# Substitutions in a nanobody directed at citrate lyase holo-[acyl-carrier protein] synthase

The target was citrate lyase holo-[acyl-carrier protein] synthase from *Enterococcus*.

Target sequence: MCSKLFDGPIVTHEEILIAREARANRQRKLLEANPQHVLLSATMNIPGPVKTSEEIAQVFHIVVEAIEECVSEVTPLVHLYRKKKTGYEYFLLLPLRKELLKKRMIELEETCPYGRLVDLDVLFWEEGKMQQLSREMLGYNQRTCYVCNEVAKVCSREQKHSLQMIRTHIQQLVEKGRK

Starting nanobody, numbered sequentially: QVQLQESGGGLVQAGGSLRLSCAASGRIDDFDDMGWYRQAPGKEREFVATILGTGTAYYADSVKGRFTISRDNAKNTVYLQMNSLKPEDTAVYYCAAANGYDGYLYISSPSSYQYWGQGTQVTVSS

The two are predicted to dock like this:
Amino acid sequence: MCSKLFDGPIVTHEEILIAREARANRQRKLLEANPQHVLLSATMNIPGPVKTSEEIAQVFHIVVEAIEECVSEVTPLVHLYRKKKTGYEYFLLLPLRKELLKKRMIELEETCPYGRLVDLDVLFWEEGKMQQLSREMLGYNQRTCYVCNEVAKVCSREQKHSLQMIRTHIQQLVEKGRK
Amino acid sequence: QVQLQESGGGLVQAGGSLRLSCAASGRIDDFDDMGWYRQAPGKEREFVATILGTGTAYYADSVKGRFTISRDNAKNTVYLQMNSLKPEDTAVYYCAAANGYDGYLYISSPSSYQYWGQGTQVTVSS
């Protein structure tokens, strides 16, 4: 029996790709028009064709509230909160230094109960193009896999775990965060 | 199809307080973020405060610390508590709402808001 966490609508691979391209275009336009600001882009790491559900929405909302509190000393220039079946997307365009914002986002990913389920990307405009500030540029370790203690990008690229196994670990993570 | 109705304006002496209300009706599912703008005679409409669907609030520098925006989602109503009022706060105050699903909200820009109320006059005498 599937958990309620994954009982939302099924999306196609094509729908996901269209959404990702639209997101990248949106990010680029915001930064090109506002090159002195820094963009926070938050998305969820949900594998498989179900990207949203009532329970996933609750998890993302908690993360969004934490983000907003974390940067509450400044007023964002732009805010966007997209609630689409292809996944939740949250943007803030902020008058903060990119390194400061990235450090705060890394800390939030590490300390928020659901931080491992989100990608908190820091994007900026430099040398005429959109760029992303990485953990490694600030001397942090790469993120680890949900299931094993290996680097998440390597684990996902090599498809080391079944969808069911990954979903079970996500369920465990969500339950721990509820207490 | 969304209607915004302001209330609570009036005449008050400097140092006084007023609370504005903005009740939303109609297709309220079409928007998440609400705000207050004001327009004094001969001036452009200026940002006062915005409250996001999450409840997070942002303020113009000129009102920070004196004004508080809040919302009651059960009543679909946004409030602006205005304390320590100054003659410079005299203006028509407008409630505004923006669709947060598919449009950017430039928080301090009126062009990001799709729905507007009729306005309520606030006059602060010296």

All structures and effects on binding described here were computed, and none was measured in a laboratory.

## 1. Positions 52, 102 and 105

The binder received asparagine in place of Leu52, glutamate in place of Asp102 and histidine in place of Leu105. Leu52 had packed against target His79, Leu105 had hydrogen-bonded to the same residue backbone to backbone, and Asp102 had formed salt bridges with target Arg82 and Lys84.

With these substitutions, predicted affinity fell sharply, and the starting nanobody remained the working design. The model could not place the variant reliably, leaving the cause unresolved.

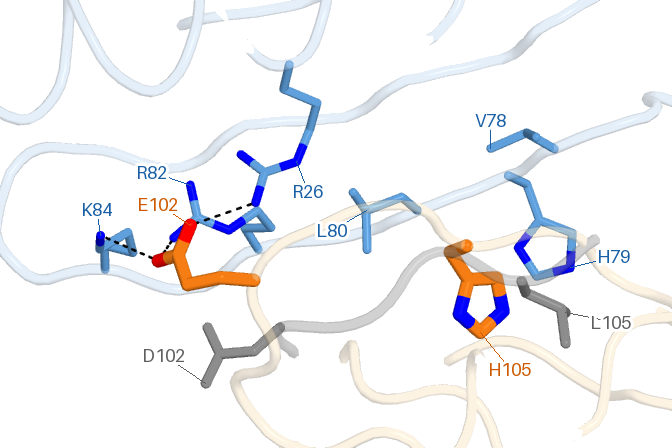
Histidine at 105 and glutamate at 102 near target His79, Arg82 and Lys84, with old side chains gray, new ones orange and target residues blue. In every panel, a dashed line is a polar contact in that particular model; only those that persist from model to model count as bonds in the text.

## 2. Positions 52 and 58

This design carried glutamate in place of Leu52 and aspartate in place of Tyr58. The leucine had rested on target His79, and the tyrosine on target Thr75 and Pro76.

The prediction was that binding would be severely compromised, and the pair was dropped. No dependable complex emerged. Two carboxylates were probably poor replacements for packing side chains, since burying charge is costly.

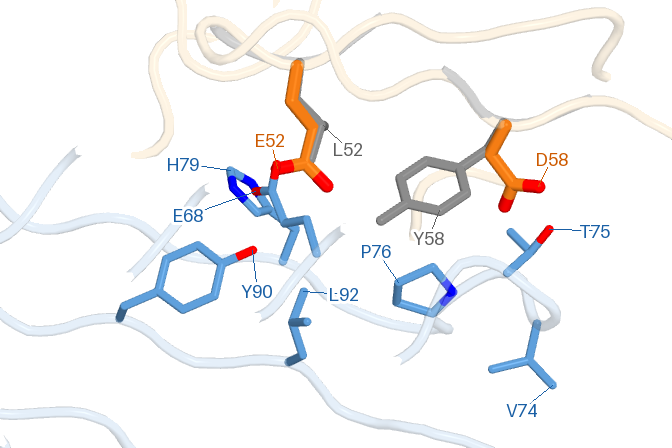
Glutamate at 52 and aspartate at 58, overlaid on the earlier pose, near target Glu68, Thr75, Pro76 and His79.

## 3. Positions 52, 100, 104 and 107

Isoleucine was put in place of Leu52, phenylalanine in place of both Gly100 and Tyr104, and threonine in place of Ile107. On the target, Leu52 had touched His79, Gly100 had grazed Leu80 and Tyr81, and Tyr104 had met Arg26, Leu30, Val78 and Leu80. Ile107 had contacted target Pro76 and His79 and paired with the backbone of Leu77.

When these were applied, modelled binding went down steeply, and none was kept. Without a credible pose, the loss could not be traced to any one substitution.

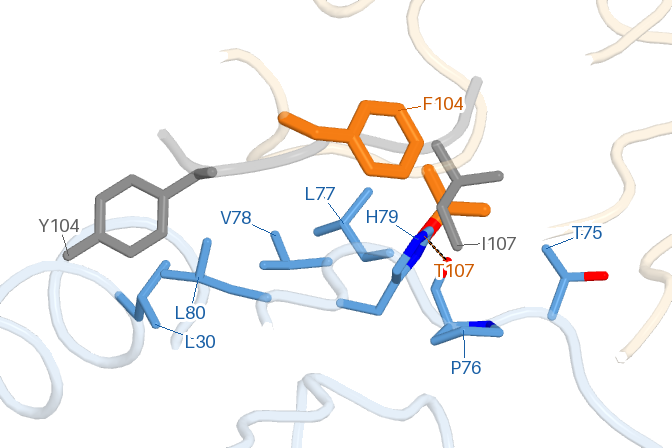
Threonine at 107 and phenylalanine at 104 near target Leu30, Pro76, Leu77 and Leu80.

## 4. Positions 52 and 58

Histidine in place of Leu52 and glutamine in place of Tyr58 altered the side chains lying against target His79, Thr75 and Pro76.

The binder bearing them was predicted to engage the target far less tightly than the working design and was set aside. Its placement was uncertain. Neutral polar residues had fared as poorly as acidic ones, suggesting a need for nonpolar surface at one or both positions.

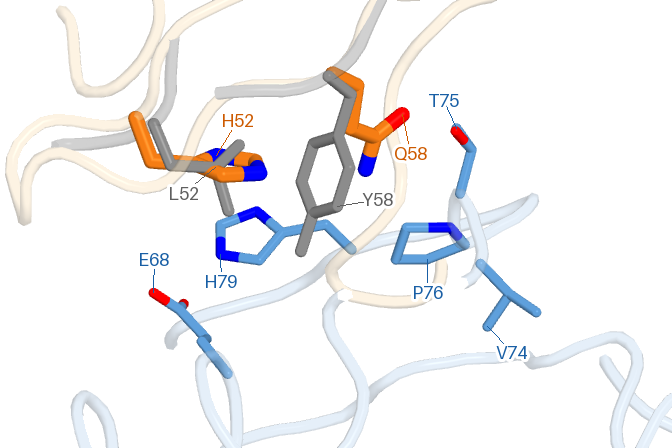
Histidine at 52 and glutamine at 58, overlaid on the earlier pose, near target Thr75, Pro76 and His79.

## 5. Positions 100, 102, 105 and 106

The binder's CDR3 loop took aspartate in place of Gly100, tyrosine in place of Asp102, phenylalanine in place of Leu105 and histidine in place of Tyr106. The old residues had run along target Leu77 to Tyr81, with Asp102 forming salt bridges to target Arg82 and Lys84.

Following these substitutions, the target was expected to be bound much worse than by the working design, which was retained. No reliable arrangement was found, though losing the acidic partner of two basic residues may have contributed.

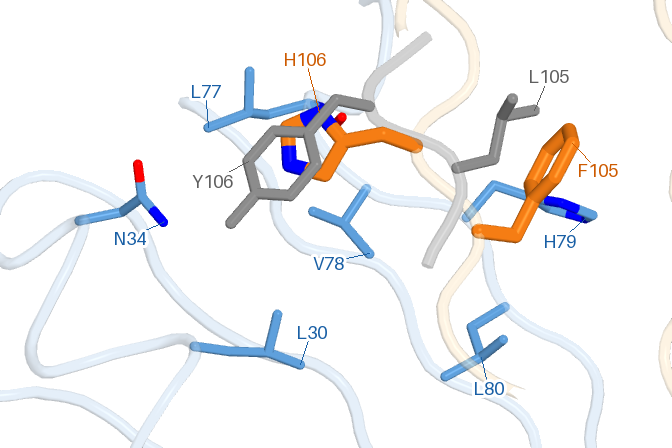
Phenylalanine at 105 and histidine at 106 near target Leu77, Val78 and His79.

## 6. Positions 31, 52 and 58

This design had tyrosine in place of Phe31 and phenylalanine in place of both Leu52 and Tyr58. Phe31 had made no consistent contact, while Leu52 had met target His79 and Tyr58 had covered target Thr75 and Pro76.

With these substitutions, predicted affinity rose, and this became the working design. Phe52 reached target Glu68 as well as His79, Phe58 kept the tyrosine's contacts, and Tyr31 found no stable partner. Elsewhere, hydrogen bonds formed from Tyr101 to target Arg82 and from Tyr106 to target Asn34, while contacts with target Lys83 and Lys84, and between Tyr104 and target Val78, lapsed. The broader ring at 52 plausibly filled its site better, although its effect was not isolated.

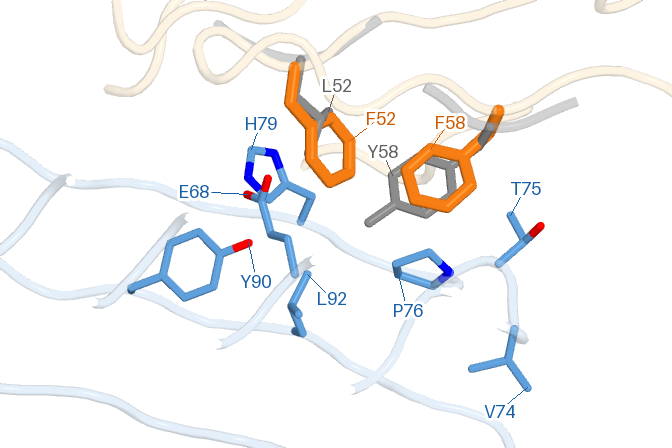
Phenylalanines at 52 and 58 near target Glu68, Thr75, Pro76 and His79.

## 7. Positions 52, 58 and 106

Leucine returned in place of Phe52 and tyrosine in place of Phe58, alongside phenylalanine in place of Tyr106. The rings at 52 and 58 had covered target Glu68, His79, Thr75 and Pro76. Tyr106 had hydrogen-bonded to target Asn34 and packed against Leu77 and Val78.

Binding was predicted to be badly compromised, so the working design stood. Leu52 retained only target His79, Phe106 retained only target Val78, and Tyr58 packed as before. Tyr101 also lost its bond to target Arg82. Renewed contacts with target Lys84 and Leu80 apparently could not offset the missing ring at 52 and hydroxyl at 106.

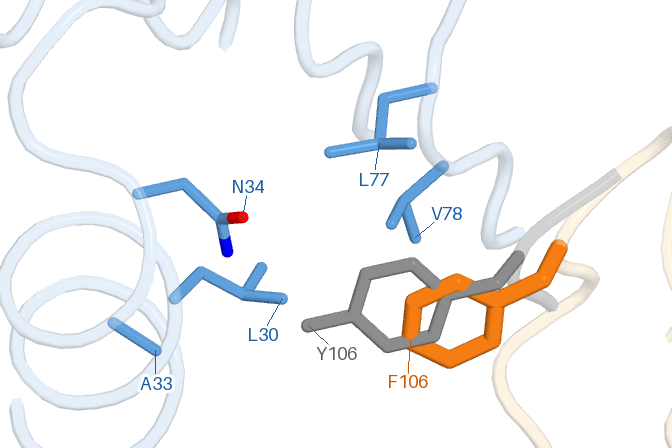
Phenylalanine at 106 near target Asn34, Leu77 and Val78.

## 8. Positions 33, 56 and 104

The binder received threonine in place of Asp33, valine in place of Thr56 and arginine in place of Tyr104. The old residues had hydrogen-bonded to target His79, Glu68 and the Arg26 backbone, respectively, and Tyr104 had also leaned on target Arg26 and Leu30.

Once these were applied, computed binding dropped steeply, and the design was discarded. The model settled on no clear pose. Lost hydrogen bonds were a possible cause, since valine, for example, has threonine's shape without its hydroxyl.

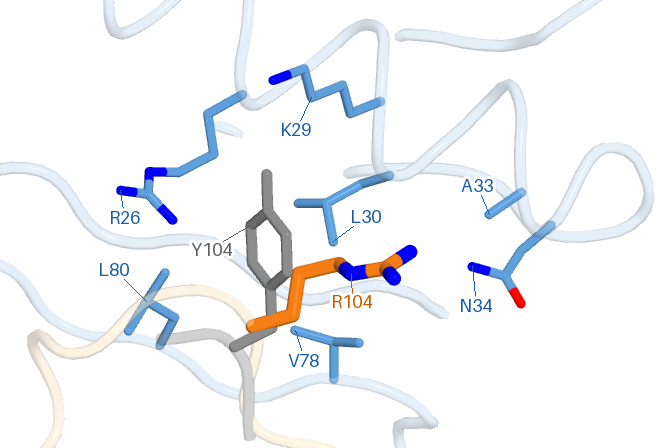
Arginine at 104 near target Arg26, Lys29 and Leu30.

## 9. Positions 101 and 103

Methionine was put in place of Tyr101, which had made a backbone hydrogen bond with target Arg82, and glutamate in place of Gly103, which had brushed target Leu80.

The binder bearing both was predicted to engage the target about as tightly as the working design, which was kept. The new residues made only glancing contacts, while Asp102 regained target Lys84 and Tyr104 regained target Val78 and Leu80. Gains and losses may have balanced at two fairly tolerant positions.

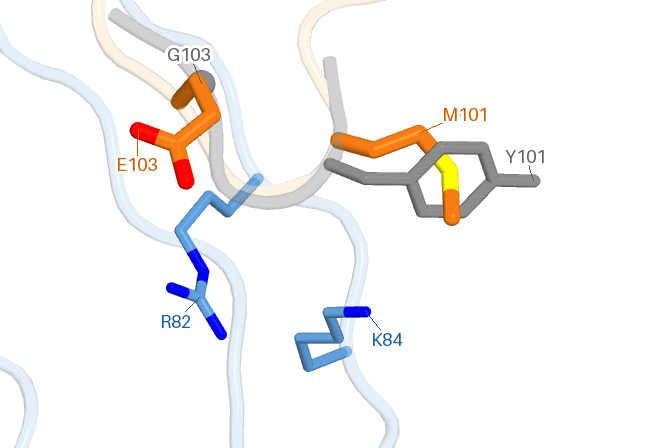
Methionine at 101 and glutamate at 103 with target Arg82 and Lys84.

## 10. Positions 58, 100 and 104

This design carried aspartate in place of Phe58, glutamine in place of Gly100 and phenylalanine in place of Tyr104. On the target, Phe58 had covered Thr75 and Pro76, Gly100 had skimmed Leu80 to Arg82, and Tyr104 had engaged Arg26 and Leu30.

Following these substitutions, the target was expected to be bound far worse, and none was carried forward. No trustworthy pose resulted. As in design 2, aspartate at 58 removed an aromatic surface, one possible cause among several.

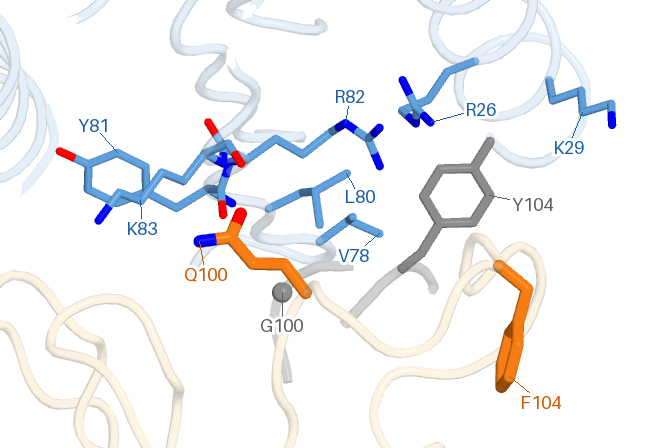
Phenylalanine at 104 and glutamine at 100, overlaid on the earlier pose, near target Arg26, Leu80 and Tyr81.

## 11. Positions 98, 100, 101 and 107

The binder took glycine in place of Ala98, serine in place of Gly100, leucine in place of Tyr101 and valine in place of Ile107. Ala98 had lacked a steady partner, Gly100 had only skimmed the target, and Tyr101 had bonded to target Arg82. Ile107 had contacted target Pro76, Leu77 and His79.

With these substitutions, predicted affinity rose, giving a new working design. Ser100 packed against target His79 and formed a backbone-to-backbone hydrogen bond with Tyr81, while Leu101 lay along target Tyr81 to Lys83. Val107 met target Thr75 and Pro76 and kept the backbone bond to Leu77. Gly98 made no lasting contact.

Binder Phe47, Phe58 and Lys64 gained contacts with target Thr75, Ser72 and Glu73, respectively, although Tyr106 lost its bond to target Asn34. Together the substitutions probably seated CDR3 more closely along the target strand.

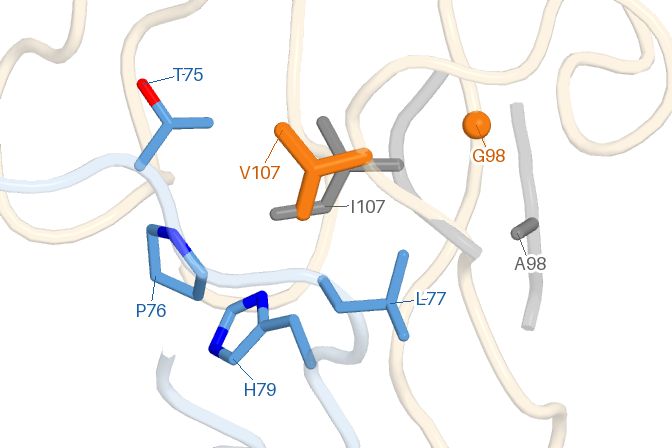
Valine at 107 and glycine at 98 with target Thr75, Pro76, Leu77 and His79.

## 12. Positions 103 and 104

Valine was put in place of Gly103 and proline in place of Tyr104. The glycine had grazed target His79 and Leu80, and the tyrosine had spread over target Arg26, Leu30, Val78 and Leu80.

The model indicated that binding would be improved, and both substitutions entered the working design. Val103 remained peripheral, and Pro104 touched only target Leu30 and Leu80, so the contacts did not explain the gain. Replacing glycine and adding proline may have stiffened the loop in its bound shape.

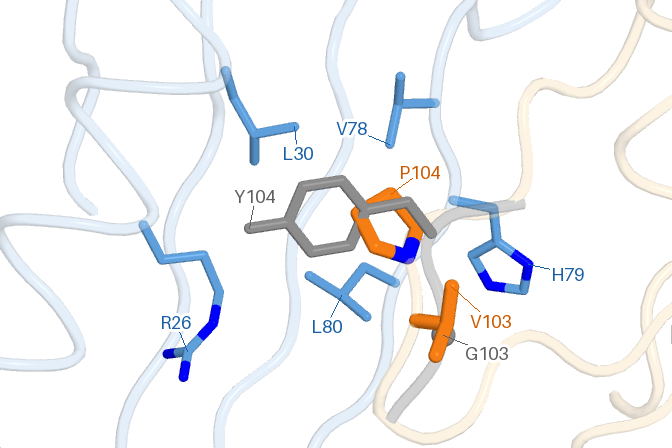
Proline at 104 and valine at 103 near target Leu30, His79 and Leu80.

## 13. Positions 100, 103 and 104

This design had threonine in place of Ser100, glycine in place of Val103 and tyrosine in place of Pro104. Ser100 had engaged target His79 and Tyr81, Val103 had made only light contact, and Pro104 had rested on target Leu30 and Leu80.

When these were applied, predicted binding went down, and the working design stayed. Thr100 preserved the serine's contacts, Gly103 remained peripheral, and Tyr104 recovered target Arg26 and Val78. A loss despite broader contact fitted a role for loop stiffness, though threonine's branching could also have mattered.

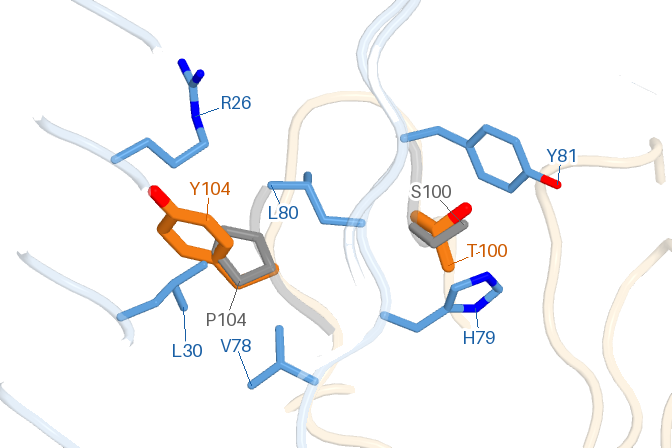
Tyrosine at 104 and threonine at 100 near target Arg26, Leu30, His79 and Tyr81.

## 14. Positions 52 and 100

The binder received threonine in place of Phe52 and valine in place of Ser100. Phe52 had spanned target Glu68, Pro76 and His79, and Ser100 had met target His79 and Tyr81.

The binder bearing this pair was predicted to engage the target far less tightly than the working design and was dropped. It could not be positioned with confidence. Both old residues had flanked target His79, so disrupted packing there was a plausible cause.

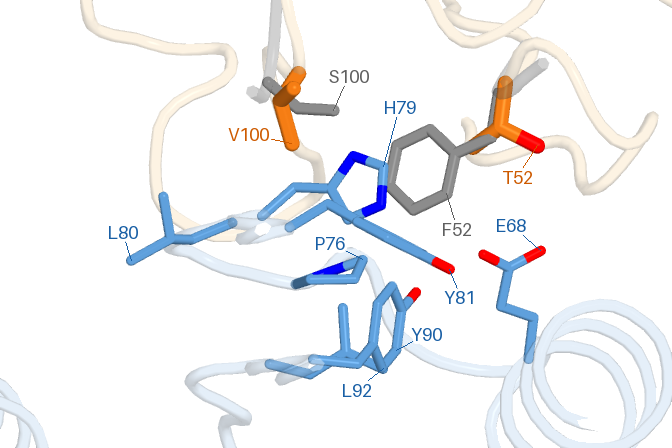
Threonine at 52 and valine at 100, overlaid on the earlier pose, near target Glu68, His79 and Tyr81.

## 15. Positions 52, 54 and 107

Valine was put in place of Phe52, histidine in place of Thr54 and leucine in place of Val107. On the target, Phe52 had covered Glu68, Pro76 and His79, Thr54 had hydrogen-bonded to Glu68, and Val107 had adjoined Thr75 to Leu77.

Following these substitutions, the target was expected to be bound much worse, leaving the working design unchanged. The geometry was uncertain, but removing both a ring and a hydroxyl beside target Glu68 may have been costly.

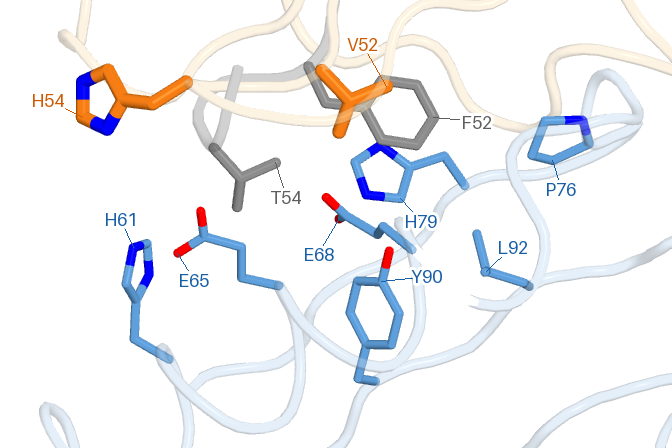
Valine at 52 and histidine at 54, overlaid on the earlier pose, near target Glu65, Glu68 and His79.

## 16. Positions 58, 59 and 103

This design carried leucine in place of both Phe58 and Val103, and isoleucine in place of Tyr59. Phe58 had covered target Ser72 and Val74 to Pro76, Tyr59 had made a backbone hydrogen bond with target Thr75, and Val103 had brushed target His79 and Leu80.

With these substitutions, computed affinity fell sharply, and none was retained. No convincing complex was obtained. Leucine's nonpolar character may have been insufficient at 58 without a flat ring, although the other substitutions could also have been responsible.

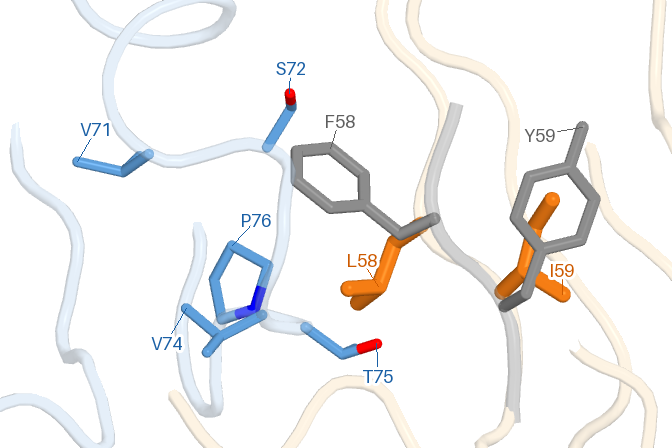
Leucine at 58 and isoleucine at 59, overlaid on the earlier pose, near target Ser72, Thr75 and Pro76.

## 17. Positions 54, 100, 106 and 108

The binder took proline in place of Thr54, threonine in place of Ser100, and histidine in place of both Tyr106 and Ser108. On the target, Thr54 had bonded to Glu68, Ser100 had engaged His79 and Tyr81, Tyr106 had covered Leu77 and Val78, and Ser108 had grazed Thr75.

Binding was predicted to be severely compromised, and the working design was kept. No reliable pose was available, but proline, lacking both a hydroxyl and a backbone NH, could not have replaced the hydrogen bond to target Glu68.

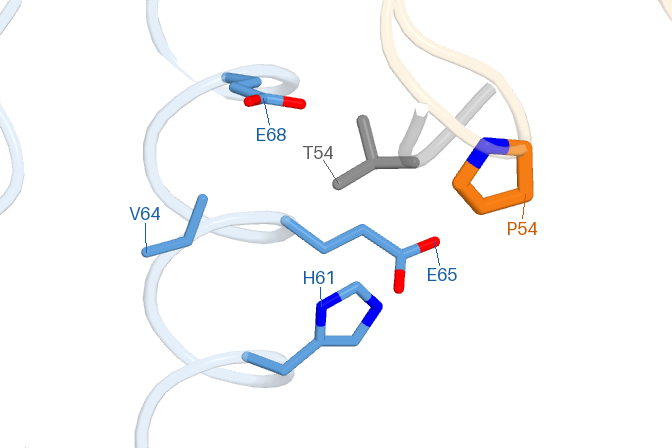
Proline at 54, overlaid on the earlier pose, near target His61, Glu65 and Glu68.

## Final design and predicted preferences

Design 12 was the best overall and was predicted to bind far better than the starting nanobody. It combined the substitutions of designs 6, 11 and 12.

Final sequence: QVQLQESGGGLVQAGGSLRLSCAASGRIDDYDDMGWYRQAPGKEREFVATIFGTGTAFYADSVKGRFTISRDNAKNTVYLQMNSLKPEDTAVYYCAAGNSLDVPLYVSSPSSYQYWGQGTQVTVSS

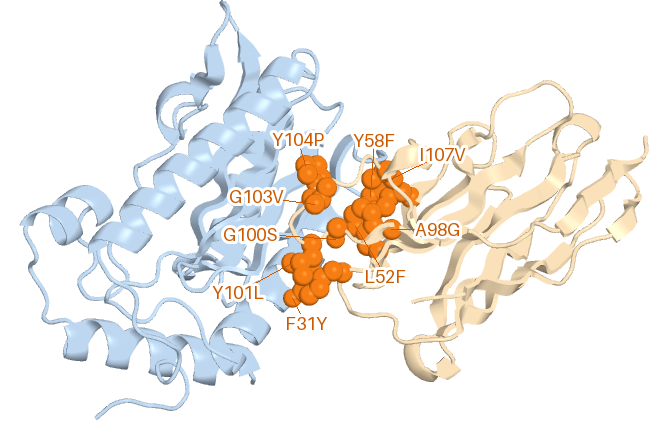
The final complex, with the target pale blue, the binder pale orange and side chains that differ from the start as orange spheres.

The predictions favored a binder whose CDR3 paired with the target strand from Leu77 to Tyr81 through the backbones of Ser100, Asp102, Leu105 and Val107. Binder Asp33, Phe52 and Ser100 surrounded target His79. The preferred side chains were phenylalanine at 52 and 58 for packing around target Pro76, hydroxyl-bearing threonines at 54 and 56 for target Glu68, aspartate at 102 for target Arg82, and tyrosine at 106 over target Leu77 and Val78. Small serine at 100, compact valine at 107 and a probably stiffer Val103–Pro104 pair completed the favored loop, while position 101 appeared comparatively tolerant.

The predictions disfavored designs with polar, charged or β-branched residues at 52, nonaromatic residues at 58, anything larger than serine at 100, or replacements for Thr54 and Tyr106. Because substitutions were always made in groups, each preference remains an inference from combinations.